The target is a DUF4262 domain-containing protein from uncultured Pseudokineococcus sp.

Target sequence: MICDGRTHEEVRAQHLAQIEEHGWSHQMVEGDITGPPFAYTLGLTRQEGHPEVVVSGLPPDVACGVLHAVVEHVQAGHRLTAGTEVDLGHAVVWRVVRVRHPQRLVVAQEIYATPGHAGLVPALQVVWPDDVGRWPWEVPWREARRVQEVFGTPRWRTWRRRPLGTACVASGHDAAGGPA

Starting binder: MRRRYSQARLSARIALEALLRELRRDPGRAERRFREFERRFEGSDDEEARAAFEKLKRLFREAMESQ

Predicted structure:
């Protein structure tokens, strides 16, 4: 439930209008005692057939820029896949994690969840490494959690050493473009 | 202490890229947004954040001068 001065219907209408006009919208969620702030896309589900995308722990203007880059990536025909990395153009590679509890994205569920259907709108998270290249699961949990919340289980056992760096072209079978 | 889990350099880089794009479209608004960043990071006790911001300030001012 959104806790601002607008009704559910007003929020829904505003997001739907933005999605219709611009192809997407987004929702910012303020941090509180339970976790740091996060933001997520709205519209990728219907407009692109793609899970919504979450980023956590960044200032609002930065988070918006990241989500915009994600949307441009998806609109260009690329897809994010859990357990892979993506280059969003900021000289850092983002790791993609499946959101374990997509009900956390309340507005996305209100807009796109099927009435009477148990299915939740799926979501992915783009996870950033810190200023010295550490992922949140490589730092003491309480320290990382105060800054970036990871919304699912990272697949750290399947991540290859140095899948990062300049190798932005995936080998043929794990590329977003499919068959080479 | 120096190895706090931090996003300061990433945020500065993303912000600089956004400011440079906006500078080409609307220099006045870009400058106002830059001053907001300046206030946010000025006086920070995080040495890496200050260094990232000083670099951002230098690059942005150089871009403004070439407009």
């Amino acid at each position: 439930m959104i806790c601002d001065g607008r009704t559910h219907e007003e929020v829904r209408a505003q997001h739907l209008a933005q999605i219709e006009e611009h192809g997407w919208s987004h929702q910012m969620v303020e941090g509180d005692i339970t976790g740091p702030p996060f933001a997520y896309t709205l519209g990728l589900t219907r407009q692109e057939g793609h899970p919504e995308v979450v980023v956590s722990g960044l200032p609002p203007d930065v988070a918006c820029g990241v989500l915009h880059a994600v949307v441009e990536h998806v609109q260009a025909g690329h897809r994010l896949t859990a357990g892979t990395e993506v280059d969003l153009g900021h000289a850092v590679v983002w790791r993609v994690v499946r959101v374990r509890h997509p009900q956390r994205l309340v507005v996305a569920q209100e807009i796109y969840a099927t009435p009477g259907h148990a299915g939740l709108v799926p979501a992915l998270q783009v996870v950033w490494p810190d200023d010295v290249g550490r992922w949140p699961w490589e730092v003491p949990w309480r320290e990382a959690r105060r800054v970036q919340e990871v919304f699912g289980t990272p697949r750290w056992r399947t991540w290859r050493r140095r899948p990062l760096g300049t190798a932005c072209v995936a080998s043929g079978h794990d590329a977003a473009g499919g068959p080479a | 202490m120096r190895r706090r889990y931090s996003q300061a350099r990433l945020s500065a880089r993303i912000a600089l890229e956004a400011l440079l794009r906006e500078l080409r479209r609307d220099p006045g608004r870009a400058e106002r947004r830059f001053r907001e960043f300046e206030r946010r990071f000025e006086g920070s006790d995080d040495e890496e954040a200050r260094a990232a911001f000083e670099k951002l300030k230098r690059l942005f001012r150089e871009a403004m001068e070439s407009q």

All structures and binding outcomes here are computed predictions, not experimental measurements.

## Round 1: R4P

In the R4P variant, the predicted interaction with the target is preserved. R4, in the binder's N-terminal loop, only grazes target D130, R134 and E143. Proline gains a backbone hydrogen bond to target R134, but binder R2 comes near that same positive residue and binder R13 loses a hydrogen bond. These effects may cancel, and the starting sequence remains the working design.

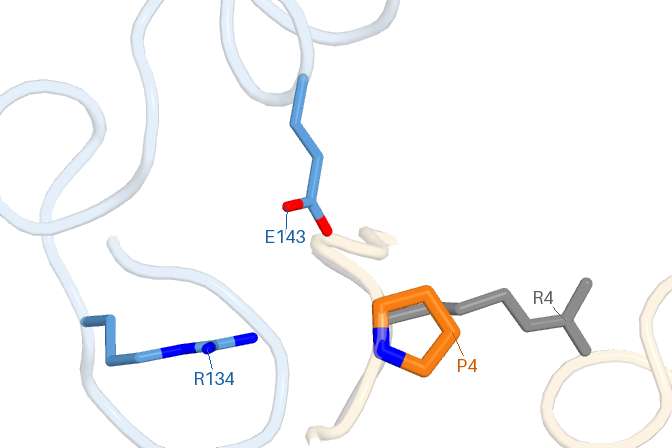
R4P beside target R134 and E143, with the old side chain in gray, the new one in orange and target residues in blue. Only one of the repeated predictions is pictured each time, with dashes for its possible hydrogen bonds; a bond that most other predictions lack is treated as absent in the text.

## Round 2: M1Q

In silico, M1Q should not alter affinity for the target. Neither methionine nor glutamine makes a lasting contact from the tip of the binder's loop, which probably explains the indifference. The substitution is not kept.

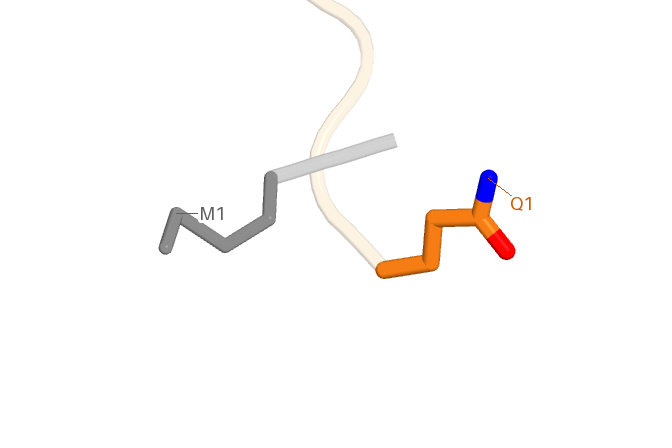
M1Q, with the old binder laid onto the new pose and no target residue near enough to draw.

## Round 3: S11L and E36T

Applied to the working design, S11L with E36T is predicted to disfavor binding. Binder S11, in helix 1, rests against target V62, while binder E36 in helix 2 has no stable partner. Leucine may be too bulky here, but the variant cannot be placed reliably on the target, so that is a guess. Both substitutions are dropped.

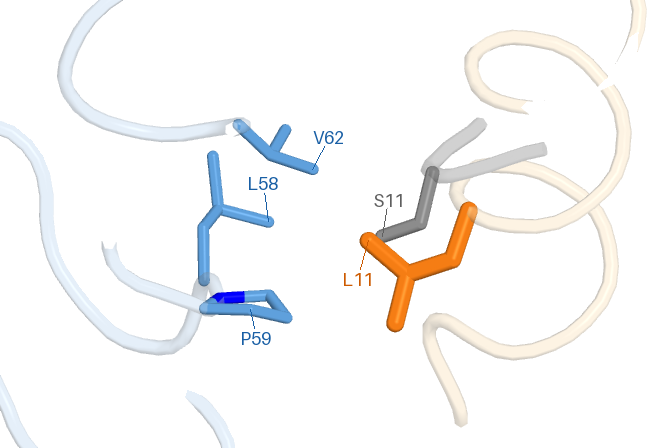
S11L with target L58, P59 and V62.

## Round 4: Q7R, R29S and F37Y

Swap in Q7R, R29S and F37Y and you get a weaker predicted binder. Beforehand, Q7 in helix 1 lies against target L58 and W128. In helix 2, F37 meets target D61 and R29 makes no lasting contact. The new binding geometry is too uncertain to explain the loss, and none of the three is kept.

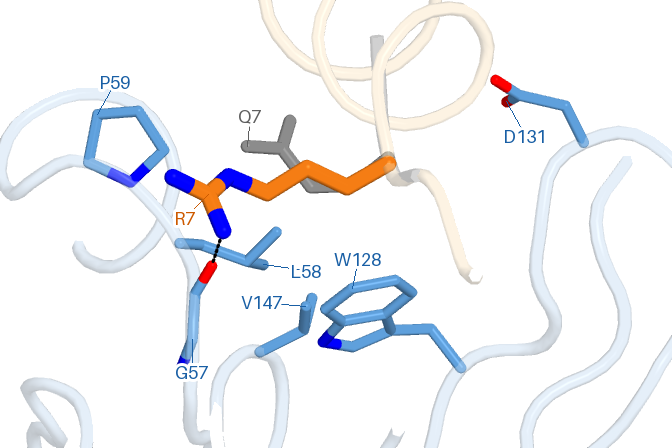
Q7R with target G57, L58, P59, W128, D131 and V147.

## Round 5: L10T and R13K

L10T with R13K, both in helix 1, is likely an improvement. Binder L10 sits against target W94 and W128. Threonine keeps the W128 contact and hydrogen bonds to the backbone of target P129, which a leucine side chain cannot do. Binder K13 gives up arginine's hydrogen bond to the backbone of target H90 and only brushes target V92.

Elsewhere, binder R3 gains a salt bridge to target D131 and binder Q7 and S11 settle against target P59, while binder Y5 and S6 lose hydrogen bonds. A small polar side chain may suit the exposed target backbone near binder position 10, though neither substitution is tested alone. Both enter the working design.

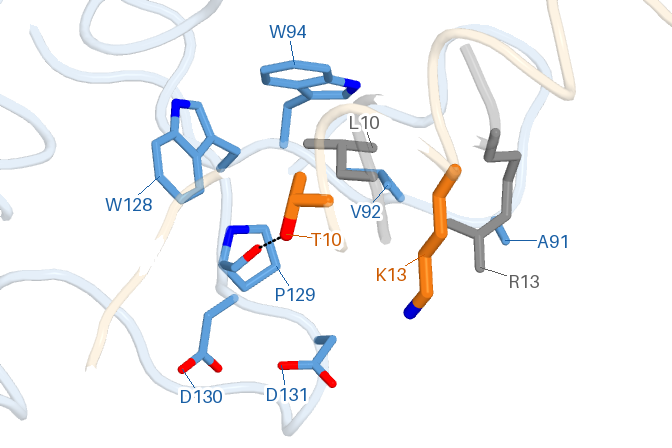
L10T and R13K with target A91, V92, W94 and W128 through D131.

## Round 6: R21Y

In the R21Y variant, the modelled interaction with the target is weakened. R21, farther along helix 1, skims target L88, G89 and H90, whereas tyrosine finds no consistent partner. Such faint contacts do not really explain the drop. R21 stays.

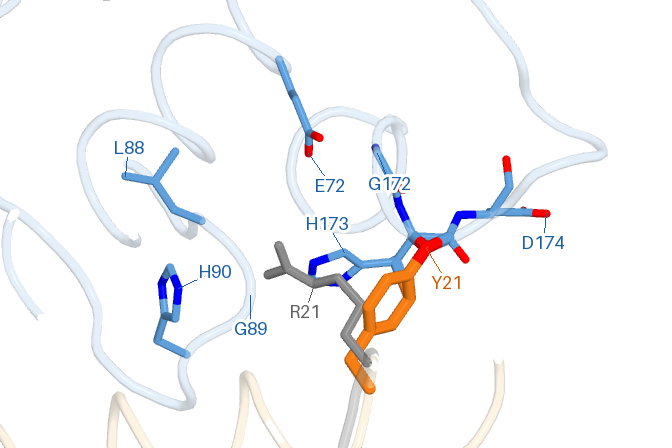
R21Y with nearby target residues, including E72, L88, G89 and H90.

## Round 7: Q7I, R9N and K13R

In silico, Q7I, R9N and K13R together should lower affinity sharply. Binder I7 keeps glutamine's contact with target W128 and trades target P59 for D130 and V147. Binder N9 still meets target D131, but a backbone hydrogen bond replaces the salt bridge, and binder position 13 remains peripheral.

Binder R3 also loses its salt bridge to target D131, and binder T10 its hydrogen bond to target P129. Leaving that aspartate without its positive partners is a plausible cause, although no single substitution can be blamed. All three are discarded.

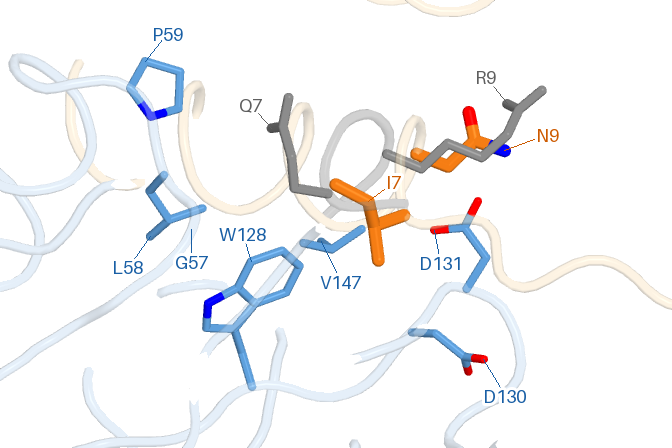
Q7I and R9N with target residues including P59, W128, D130, D131 and V147.

## Round 8: S6G

Applied to the working design, S6G disfavors binding in the prediction. Serine and glycine both make only glancing contact with target W128, D130 and V147, while binder I14 shifts from target V66 to L58. The contacts give no clear reason, though glycine may loosen the loop just before helix 1. S6 is retained.

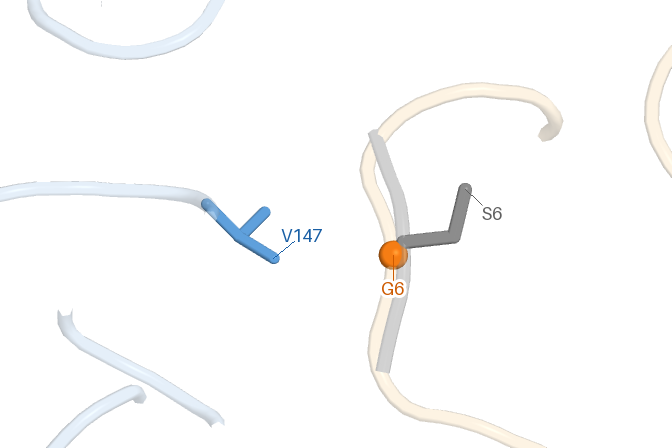
S6G beside target V147.

## Round 9: Q7R

Swap in Q7R alone and the binder is expected to bind just like the working design. Glutamine rests on target P59 and W128. The longer arginine lies against target G57, W128 and V147 and hydrogen bonds to the target backbone at G57, R146 and V147. The cost of desolvating and ordering a long, charged side chain may offset those bonds. The working design is unchanged.

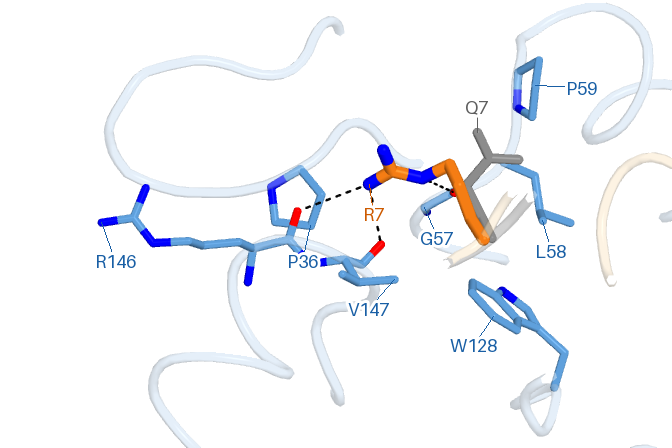
Q7R with target residues including G57, P59, W128, R146 and V147.

## Round 10: R21K

R21K is likely a wash. Lysine loses arginine's faint contacts with target L88, G89 and H90, just as tyrosine does, yet carries no predicted penalty. This suggests that positive charge or flexibility matters more at binder position 21 than those contacts do. R21 stays.

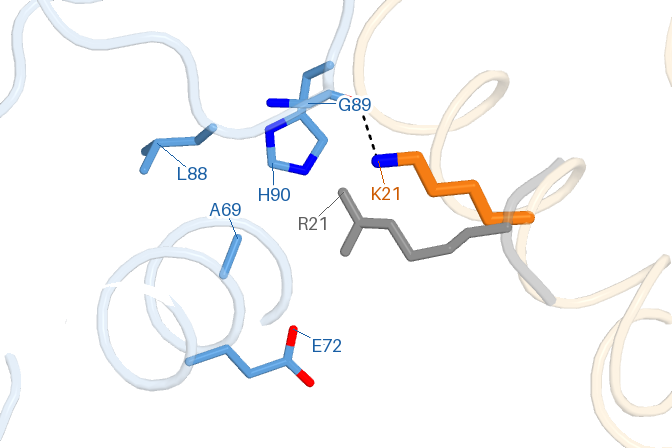
R21K with target A69, E72, L88, G89 and H90.

## Round 11: Q7R, F37Y and R40Q

In the variant with Q7R, F37Y and R40Q, the predicted interaction is strengthened. Binder R7 again bonds to the target backbone at G57, R146 and V147. In helix 2, F37 hardly reaches target D61, but Y37 lies against both D61 and V62. Binder Q40 exchanges arginine's salt bridge with target D61 for a hydrogen bond to its backbone, and fits against target P59 and D61.

Since Q7R alone is neutral, the gain probably needs one or both helix 2 substitutions, perhaps acting with R7. Q7R and F37Y also appear in the losing set of round 4, so context seems to matter. All three are carried forward.

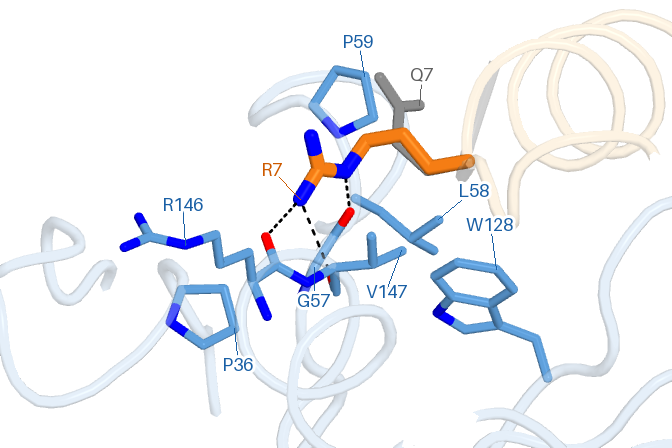
Q7R, made alongside F37Y and R40Q, with target residues including G57, W128, R146 and V147.

## Round 12: R7Q, R25K and Y37F

In silico, R7Q, R25K and Y37F should lower affinity for the target. Binder Q7 lacks arginine's hydrogen bonds to the target backbone, and binder F37 and F41 both lose touch with target V62. In helix 1, K25 fails to keep the salt bridge from R25 to target E72, despite having the same charge. Any of these losses could contribute, and the set is dropped.

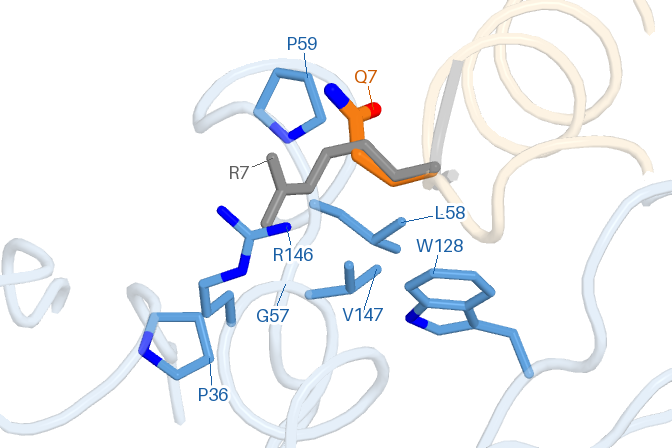
R7Q with target residues including G57, P59, W128, R146 and V147.

## Round 13: S11Q and Q40S

Applied to the working design, S11Q with Q40S is computed to disfavor binding. Binder Q11 leaves serine's spot on target P59 to reach target W128 and the backbone of G57. Binder S40, presumably too short, loses glutamine's hold on target P59 and D61.

The whole binder shifts. Its S6 and A8 gain hydrogen bonds to target D131, but its R2 and R3 lose salt bridges to target E143 and D131, respectively. Neither substitution is kept.

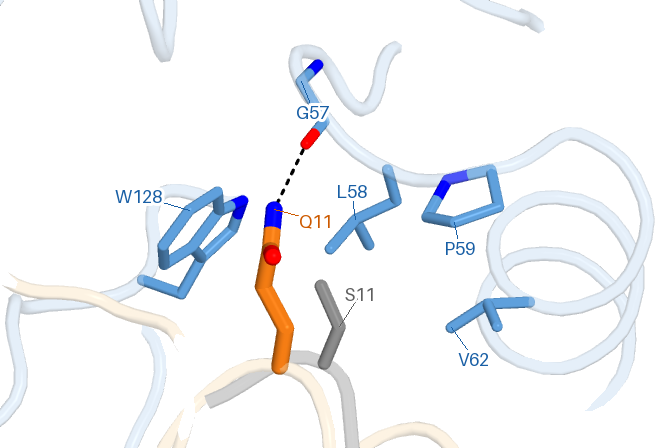
S11Q with target G57, L58, P59, V62 and W128.

## Round 14: A18L

Swap in A18L and the design ends up a stronger predicted binder. A18, in helix 1, scarcely reaches target H90, whereas leucine rests on G65 in a target helix. Glycine has no side chain and leaves room on a helix surface, which leucine plausibly fills. Nearby, binder I14 picks up target V92 as binder K13 lets go of target A91 and V92. This gain belongs to a single substitution, and A18L joins the working design.

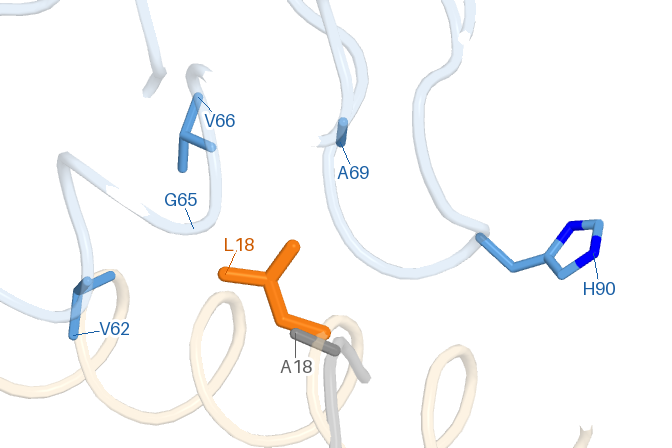
A18L with target V62, G65, V66, A69 and H90.

## Round 15: S6G, S11L and R50K

The combination of S6G, S11L and R50K is likely a setback. Binder G6 gains a backbone hydrogen bond to target D131, and binder L11 adds target V62 to serine's contact with P59. Position 50, in helix 3, has no steady partner either way.

However, binder R3 loses its salt bridge to target D131, and binder R7 loses contacts at target G57 and R146. A looser loop or extra bulk at position 11 may disturb these neighbors. The working design stays as it is.

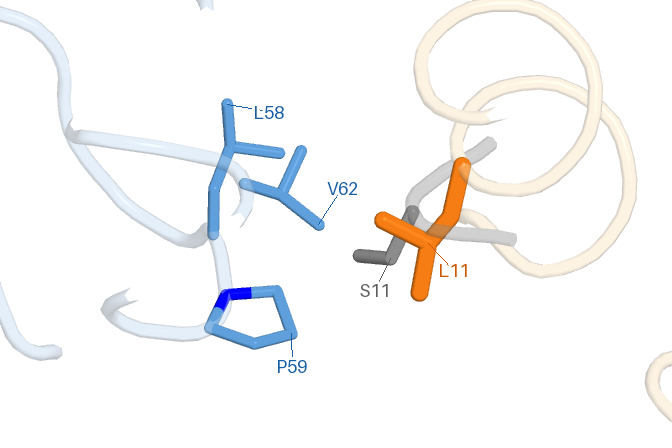
S11L beside target L58, P59 and V62.

## Round 16: R4P

With R4P in the current working design, the modelled interaction is again preserved. Arginine's light contact with target R134 and E143 gives way to a backbone hydrogen bond to R134. The side chain at binder position 4 appears to contribute little, and proline is not adopted.

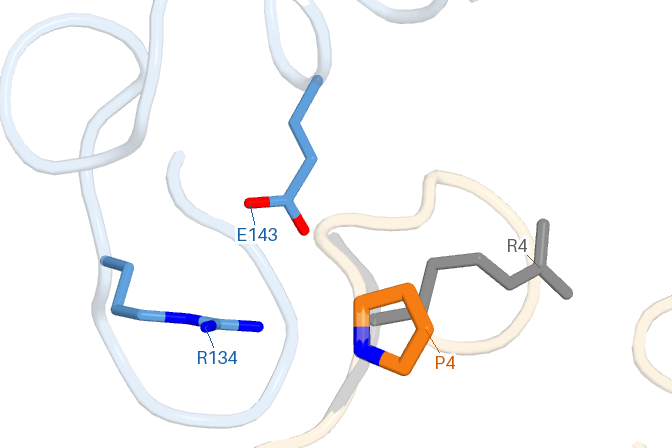
R4P with target R134 and E143.

## Round 17: R4P, A15E and Q40R

In silico, R4P, A15E and Q40R should lower affinity by a large margin. Binder P4 behaves as it does alone, so suspicion falls on the other two. In helix 1, A15 only grazes target V62, while E15 presses a charged side chain against that hydrophobic residue, which is probably costly.

Binder R40 loses glutamine's contacts with target P59 and D61 without recovering its earlier salt bridge, and binder S11 also leaves target P59. All three substitutions are discarded.

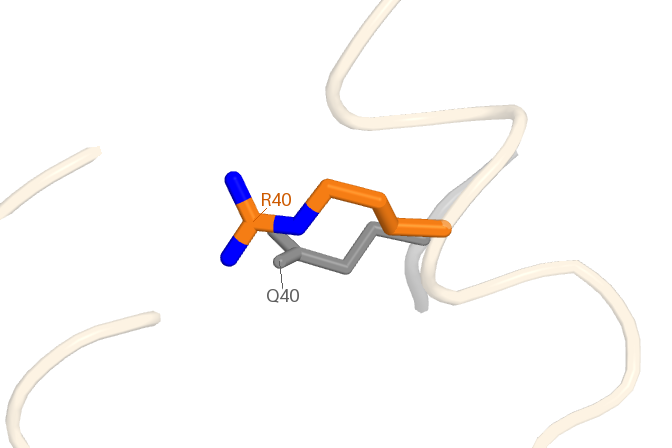
Q40R, with the old binder laid onto the new pose and no target residue near enough to draw.

## Round 18: Y5F, R7E and E17I

Together, Y5F, R7E and E17I are likely a major setback. In the loop, F5 keeps tyrosine's contacts, including target P136, V139, A144 and V147. In helix 1, I17 keeps glutamate's contact with target A91 and adds G89 and V92.

Binder E7 still touches target W128 and V147, but a carboxylate cannot donate arginine's hydrogen bonds to backbone carbonyls. Binder T10 also loses its bond to target P129. The charge reversal is the leading suspect, though it is not isolated, and nothing is kept.

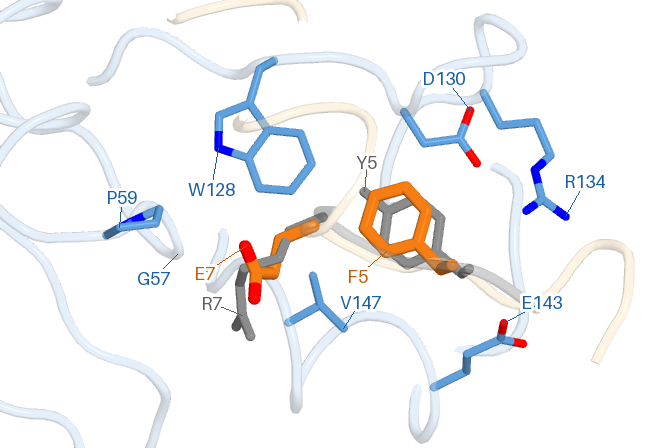
Y5F and R7E with target G57, P59, W128, D130, R134, E143 and V147.

## The resulting design

The best design overall comes from round 14. It carries Q7R, L10T, R13K, A18L, F37Y and R40Q, has a confidently modelled interface, and is predicted to bind far better than the start.

Final sequence: MRRRYSRARTSAKIALELLLRELRRDPGRAERRFREYERQFEGSDDEEARAAFEKLKRLFREAMESQ

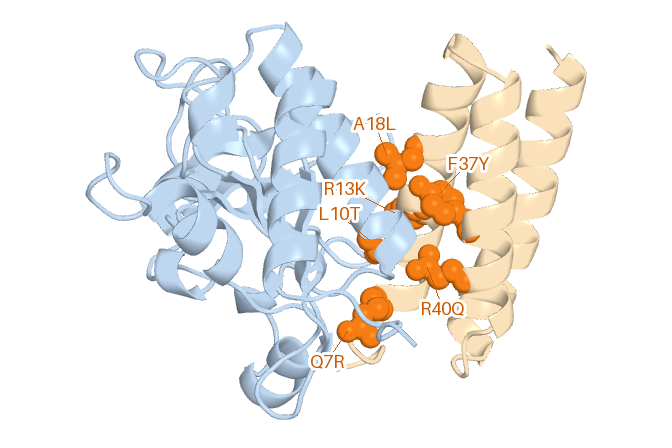
The final complex, with the target in pale blue, the binder in pale orange and the side chains that differ from the start as orange spheres.

## What this target wants

Near the binder's N-terminus, the predictions favor an aromatic residue at position 5 against target P136, V139 and V147, with arginines at 3 and 9 pairing with target D131. They also favor hydrogen bond donors facing the target backbone: threonine at binder position 10, and arginine at 7, although that arginine brings no gain alone.

Along helix 1, the favored pattern is a small serine at 11, hydrophobic I14, leucine at 18 over target G65, and positive residues at 21 and 25 near target E72. On helix 2, it is tyrosine at 37 and glutamine at 40 against target P59, D61 and V62. Of the adopted substitutions, only A18L shows a predicted benefit by itself.

The predictions argue directly against glycine at binder position 6 and tyrosine at 21. With less certainty, because these come in combinations, they favor avoiding bulk at 11, glutamate at 7 or 15, replacement of Q40, and changes that break the salt bridges to target D131.